The target is the ribosomal processing cysteine protease Prp from a Bacillota bacterium. Its site is a largely nonpolar helical surface bordered by loops and charged side chains. All structures and outcomes described here are model predictions, not experimental results.

Target sequence: MIQVELYEDAQGLMVGFRVHGHAGFAPHGEDIVCAAVSALTQTAVLGLAEHAGAQPRVDVQEGELSCELPSYEDQGVQLLLKTMVSGLEQIAARYPDYVTLKRISEKGGFGHDVSV

Starting minibinder sequence: MKVTMKEMKDFKDEVVEKVKKGEMTAEDVMQAMKDKGFYEAAKKDPIYMYLLGVIFVAVIGAEANQ

The two are predicted to dock like this:
């Protein structure tokens, strides 16, 4: 199963996301559900870095993508993220056994200020 | 094998239109991609795997907005 974690601040703005796991829809290298999730997330990171100027901190490992946004409050950044999430939600709705989305309050009361 | 990026783009445009019209399902598109050798191309080149993903996202979006 692919798990998409969406990290939000106290106002509901997205501050980052993490994608981990494998859908298990088909063998590795043939999994169209994994390919769809990867296309949405990689395209969003590209747009954040090249067009929104967000300077995303991206970590890629086998079966895992993490994206943190030091500067996330810009309207263009939030639009790109919402667009990615809309696409991910359509995939998860169509393939609920293979993809889930989870919204997480960032730092549980600690991380309400991202001044650094 | 002999799959090209132009063939994949032309395929995407065709199947998205058919899905919007209710003439194909996502499952039909998956089978057509297998028949055209797109999965085999994607195993050899990450760009083709990305393009498979792009096609499928577009297909699911078209299906959902019927």
């Amino acid at each position: 199963m692919i798990q998409v974690e969406l990290y939000e601040d106290a106002q509901g703005l997205m501050v980052g996301f993490r994608v981990h796991g494998h859908a298990g829809f088909a063998p590795h290298g043939e999994d169209i559900v994994c390919a769809a999730v990867s296309a949405l997330t990689q395209t969003a990171v590209l747009g954040l870095a090249e067009h929104a100027g967000a300077q995303p901190r991206v970590d890629v490992q086998e079966g895992e993508l993490s994206c943190e946004l030091p500067s996330y409050e810009d309207q263009g950044v939030q639009l790109l993220l919402k667009t990615m999430v809309s696409g991910l939600e359509q995939i998860a709705a169509r393939y609920p056994d293979y993809v889930t989305l989870k919204r997480i309050s960032e730092k549980g009361g600690f991380g309400h200020d991202v001044s650094v | 094998m002999k799959v090209t990026m132009k063939e994949m783009k032309d395929f995407k445009d065709e199947v998205v239109e058919k899905v919007k019209k209710g003439e194909m399902t996502a499952e039909d598109v998956m089978q057509a991609m297998k028949d055209k050798g797109f999965y085999e191309a994607a195993k050899k080149d990450p760009i083709y795997m990305y393009l498979l993903g792009v096609i499928f996202v577009a297909v699911i979006g078209a299906e959902a907005n019927q």

Initially, the binder's fourth helix lays M49, Y50, L52, F56, V57 and I60 across the site. At the edges, binder K43 forms a salt bridge with target E30, and binder E27 and E63 pair with target R94. Each step makes two replacements in the parent sequence, the best binder so far, and they carry forward only where stated.

Step 1 is Y50F+E63I. Binder Y50 rests on target A39 and hydrogen-bonds to T43, while E63 pairs with target R94. The combination is predicted to be strongly unfavorable for binding. F50 keeps only the packing, I63 merely grazes R94, and binder L52 and I60 loosen from target I32 and R94, respectively. The lost salt bridge may contribute.

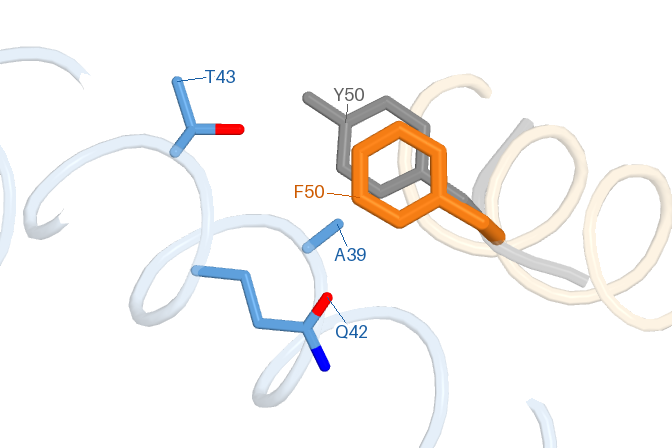
Y50F is shown near target A39, Q42 and T43, with the old side chain gray, the new one orange and the target's residues blue. Dashes in these pictures mark polar contacts in a single prediction; the text counts only contacts that most of the models share.

Step 2, Y39M+A64R, alters Y39, which lies against target E30 from the third helix, and A64, which brushes target Q90. The computed consequence is that binding worsens greatly. The variant cannot be placed reliably on the target, so its contacts offer no explanation.

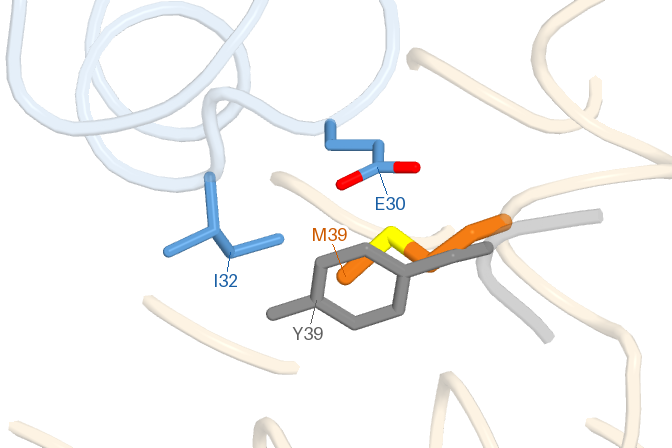
Y39M is shown with target E30 and I32.

Step 3, M30L+Y50N, replaces M30, a second-helix residue touching target F25 and I32, and the tyrosine beside target A39 and T43. For this variant, predicted affinity relative to the parent sequence falls. L30 keeps both partners, but N50 scarcely reaches A39. Binder M49 gains target E30 and I32, whereas L52 loses target I32 and F56 loses target A36. Looser central packing may be responsible.

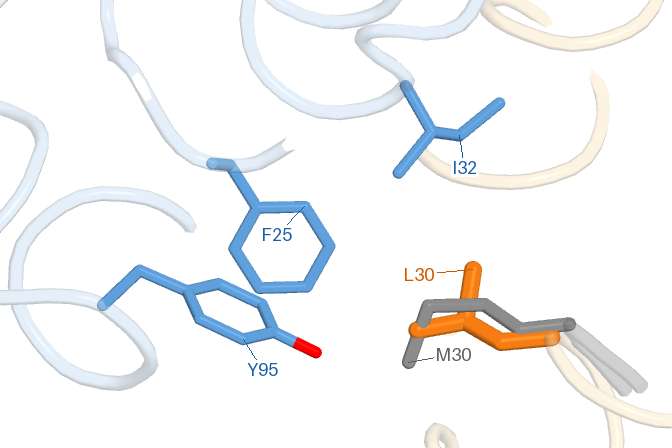
M30L is shown with target F25, I32 and Y95.

Step 4, Y39N+E63P, changes the residues facing target E30 and R94. The pair is modelled as highly unfavorable for binding. No dependable bound arrangement emerges. Proline removes a charge and lacks a backbone amide hydrogen, so it may also disturb the end of the fourth helix.

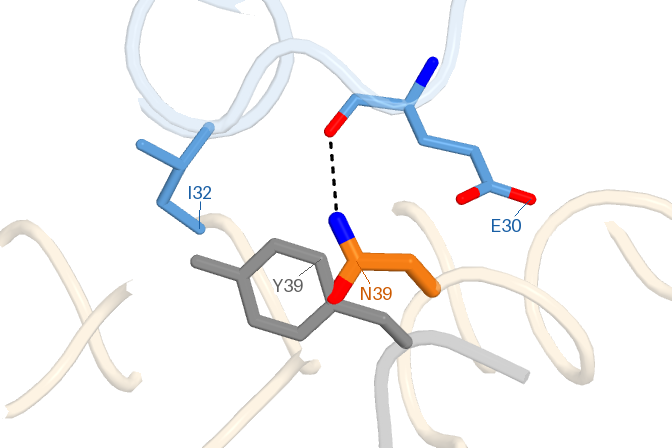
Y39N appears beside target E30 and I32.

Step 5, Y39F+F56H, changes the ring against target E30 and the ring among target I32, A36 and Y95. In the prediction, binding worsens sharply. The binder's placement is uncertain. Polar histidine may suit this nonpolar patch poorly, although the missing tyrosine hydroxyl could also matter.

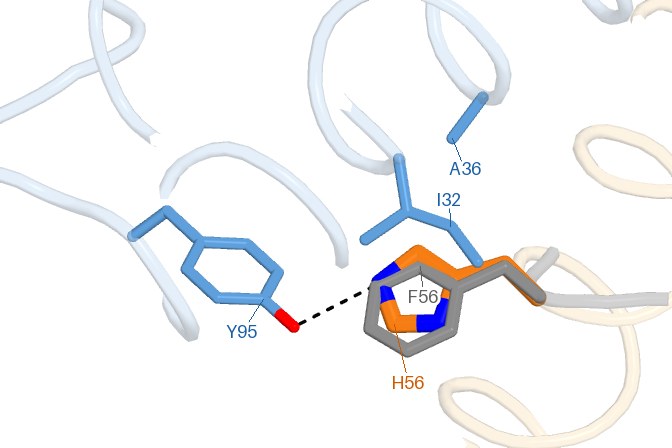
F56H is shown with target I32, A36 and Y95.

Step 6, F56L+E63D, replaces the same phenylalanine and shortens the acid paired with target R94. Expected affinity falls far below that of the parent sequence. No reliable complex is obtained. Hydrophobicity and charge are both preserved, which suggests that shape or reach matters at one or both positions.

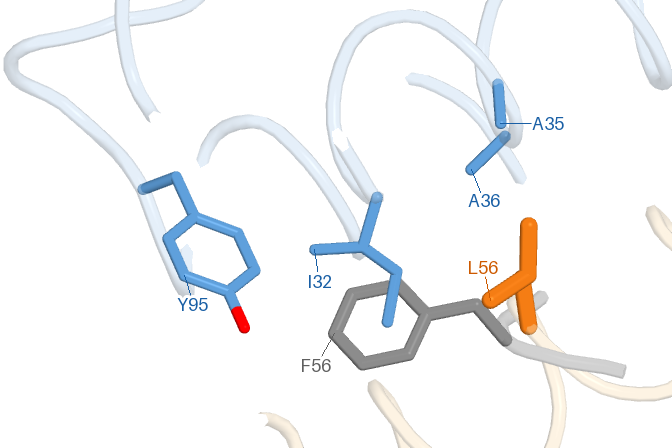
F56L appears among target I32, A35, A36 and Y95.

Step 7, Y39L+F56K, removes the rings contacting target E30 and the I32, A36 and Y95 patch. It is computed to be very unfavorable for binding. The new contacts are unresolved, but burying a charged lysine on that patch would probably be costly.

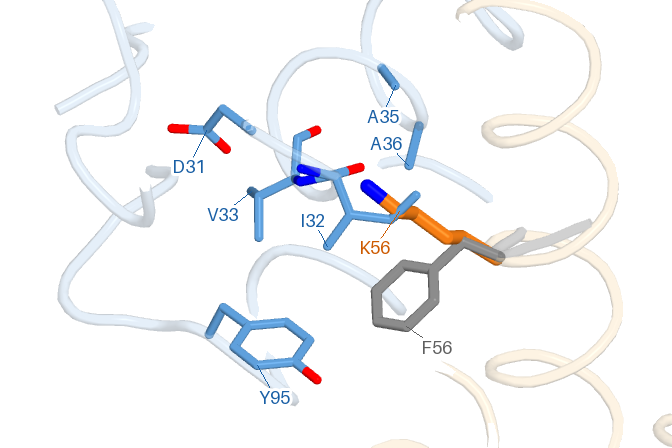
F56K, overlaid on the earlier design's pose, is shown with target D31, I32, V33, A35, A36 and Y95.

Step 8 is E27R+M49I. Binder E27 pairs with target R94 from the second helix, and M49 rests on target G29 and A35. Modelled binding worsens markedly, and the docking becomes uncertain. R27 may repel target R94, and branched isoleucine may fit less readily than flexible methionine.

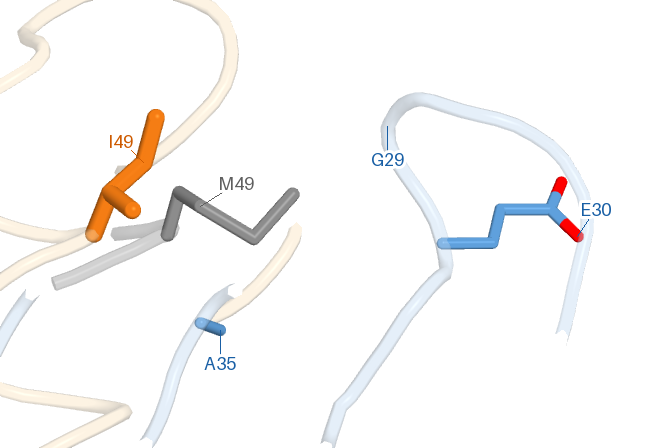
M49I is shown with target G29, E30 and A35.

Step 9, M30V+Y50R, replaces the methionine on target F25 and I32 and the tyrosine on target A39 and T43. Predicted affinity rises, and the variant becomes the parent sequence. V30 retains only F25, and R50 has no stable partner, so the hydrogen bond to T43 appears dispensable. Binder M49 gains target E30 and I32, while binder K43 and L52 lose their respective packing on those residues. A smaller residue 30 may let the binder settle differently, but the contacts do not clearly explain the gain, since M49 shifts similarly in step 3.

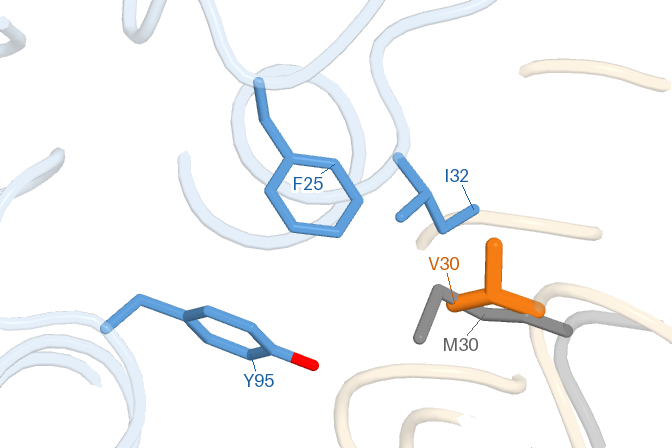
M30V is shown with target F25, I32 and Y95.

Step 10, Y39T+G61R, changes the tyrosine on target E30 and a fourth-helix glycine just within reach of target Q90. It is predicted to be strongly unfavorable for binding. T39 makes no lasting contact, and R61 only skims target G87 and Q90. Binder K43 regains packing on target E30, but M49 loses it on target I32 and E63 on target R94. Threonine may be too short to substitute for the ring.

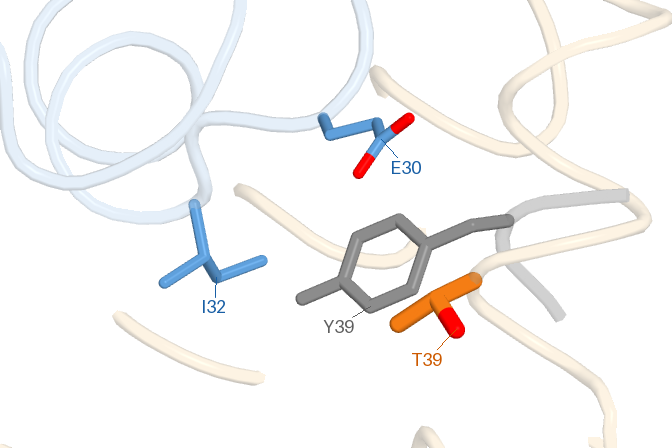
Y39T appears beside target E30 and I32.

Step 11, A26R+Y39S, replaces a second-helix alanine that lightly touches target R94 and Y95, along with the tyrosine on target E30. Computed binding worsens greatly, with no trustworthy placement. Positive charge near R94 and loss of the ring are both plausible causes.

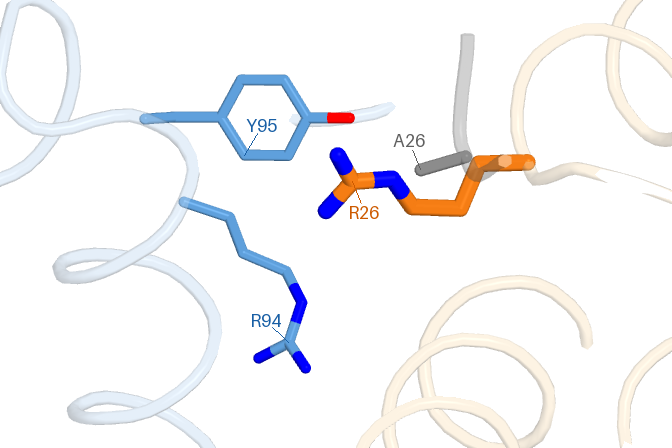
A26R is shown with target R94 and Y95.

Step 12, A26Y+F56L, enlarges that alanine and shrinks the residue on target I32, A36 and Y95. Relative to the parent sequence, predicted affinity falls steeply. The bound geometry is undetermined. Both variants containing F56L fare similarly, suggesting a need for the ring, although neither isolates it.

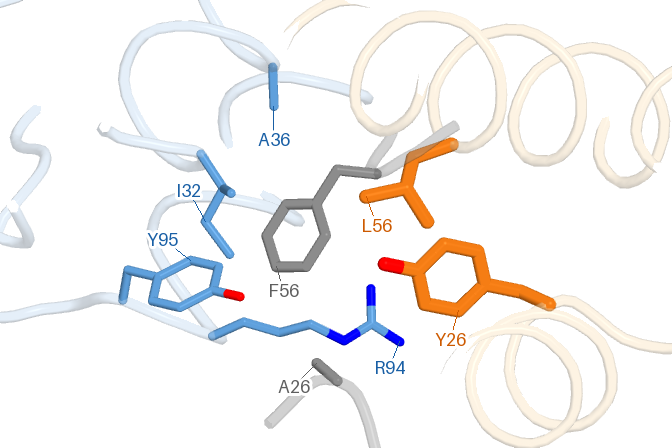
A26Y+F56L is shown with target I32, A36, R94 and Y95.

Step 13 is Y39N+M49V. Binder Y39 contacts target E30, and M49 now spans target G29, E30, D31, I32 and A35. The pair is expected to be highly unfavorable for binding. No clear binding mode results, perhaps because the shorter side chains cannot cover this loop and the adjoining helix.

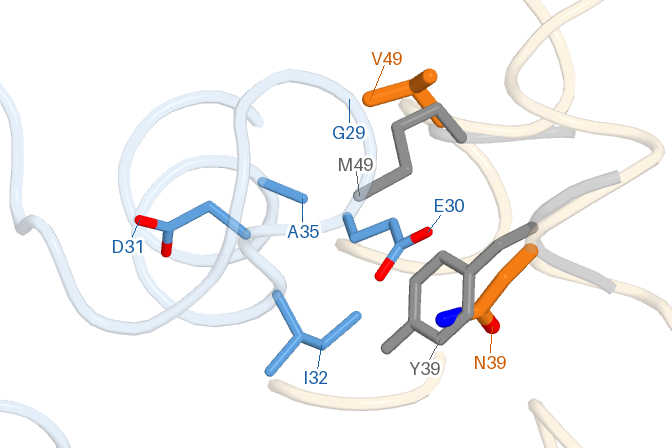
Y39N+M49V is shown with target G29, E30, D31, I32 and A35.

Step 14, L52F+A64L, enlarges fourth-helix residues in marginal contact with target I32 and Q90, respectively. In the model, binding worsens substantially. F52 still only grazes I32, L64 settles against Q90, and binder I60 shifts from target R94 to Y95. These contacts do not account for so large a decline.

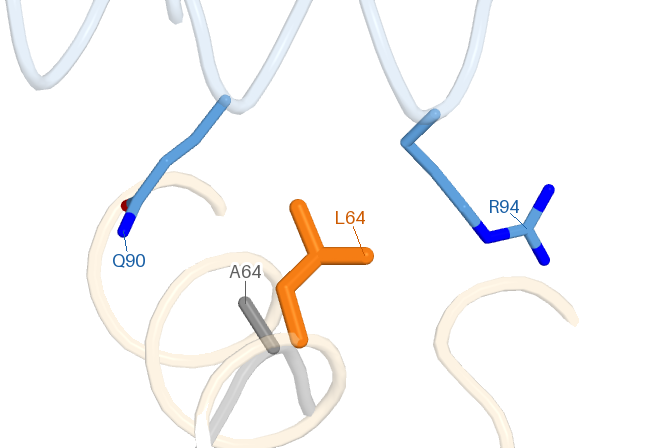
A64L appears beside target Q90 and R94.

Step 15 is E27K+G53S. Binder E27 now only brushes target R94, and G53, in the fourth helix, lightly touches target I32, A35, A36 and A39. Computed affinity falls sharply, and no reliable interface remains. Lysine may repel R94, and even serine may crowd the facing target helix.

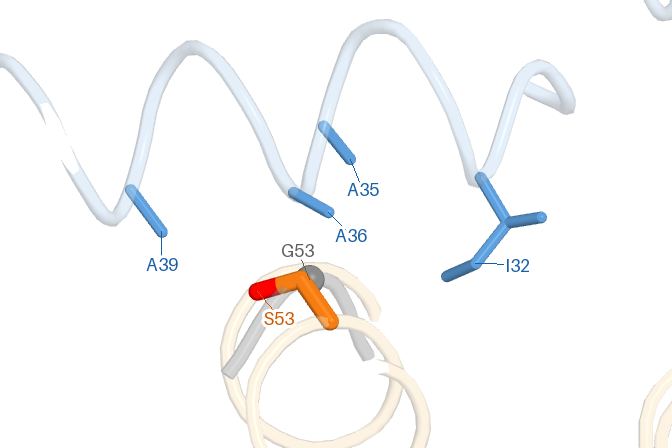
G53S is shown with target I32, A35, A36 and A39.

Step 16, V57F+E63Y, replaces the valine seated on target A36 and L40 and the glutamate that both leans on and pairs with target R94. It is predicted to be very unfavorable for binding. The binder finds no well-defined position. Phenylalanine may overfill the valine's space, while tyrosine cannot supply the salt bridge.

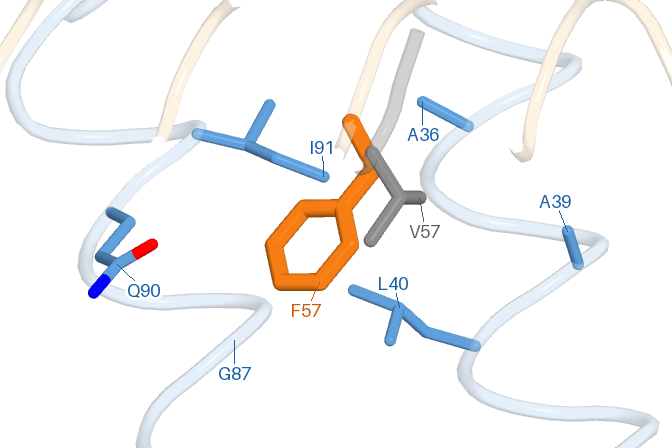
V57F appears among target A36, A39, L40, G87, Q90 and I91.

Step 17, G53I+E63I, changes the glycine facing the target helix around A36 and the acid paired with target R94. Modelled binding worsens severely, leaving the contacts uncertain. Bulk between the helices and the loss of charge pairing are both likely burdens.

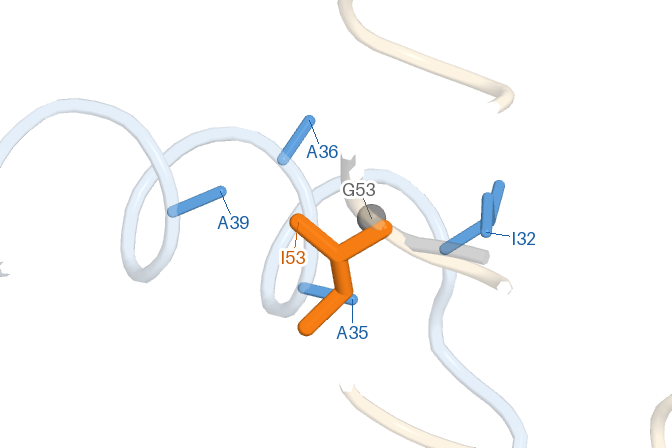
G53I, overlaid on the earlier design's pose, is shown with target I32, A35, A36 and A39.

Step 18, E27D+V30A, shortens the acid grazing target R94 and the valine resting on target F25. Predicted affinity relative to the parent sequence rises, and both replacements are kept. D27 forms a salt bridge with R94 and a hydrogen bond to target Y95, while A30 retains F25. Binder K34 gains a salt bridge with target E30, I60 moves from target R94 to Y95, and M49 releases target G29 and I32. The shorter side chains may let the second helix sit closer, although their effects cannot be separated.

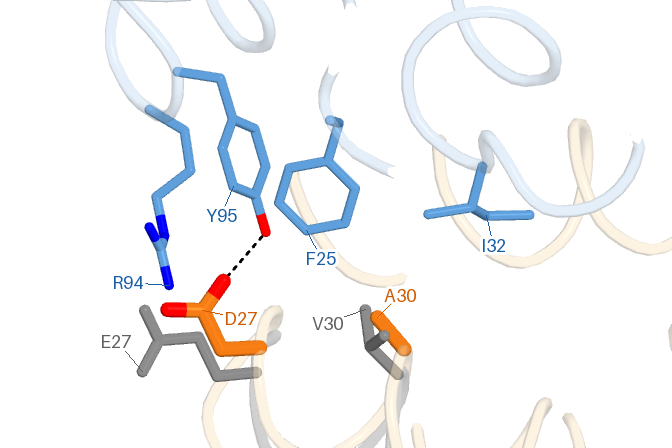
E27D+V30A is shown with target F25, I32, R94 and Y95.

The best design carries E27D+M30A+Y50R relative to the start. It is predicted to bind far better than the starting design, and its interface is modelled with confidence.

Final sequence: MKVTMKEMKDFKDEVVEKVKKGEMTADDVAQAMKDKGFYEAAKKDPIYMRLLGVIFVAVIGAEANQ

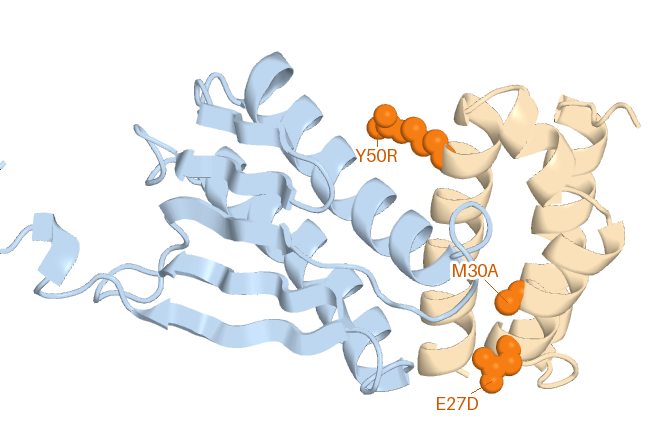
The final complex is shown with the target pale blue, the binder pale orange and the side chains that differ from the start as orange spheres.

The predictions favor a nonpolar fourth-helix face on the binder: aromatic F56 on target I32, A36 and Y95, compact V57 on target A36 and L40, I60 on target Q90, I91 and Y95, and flexible M49 on target E30 and A35. From the second helix, M33 covers target I32 and a small residue at position 30 meets target F25. Complementary charges border this core, with binder D27 and E63 engaging target R94, and binder K34 pairing with target E30. That glutamate also supports binder Y39, although it lies near the like charge of binder E40. Binder position 50 needs no steady target contact.

The predictions disfavor variants that place positive charge at binder positions 26 or 27, enlarge G53 or V57, put a branched residue in place of M49, or replace Y39, F56 or E63. Added bulk at binder positions 52, 61 and 64 also accompanies poorer predicted binding. Because every step pairs two replacements, each of these single-position preferences remains an inference.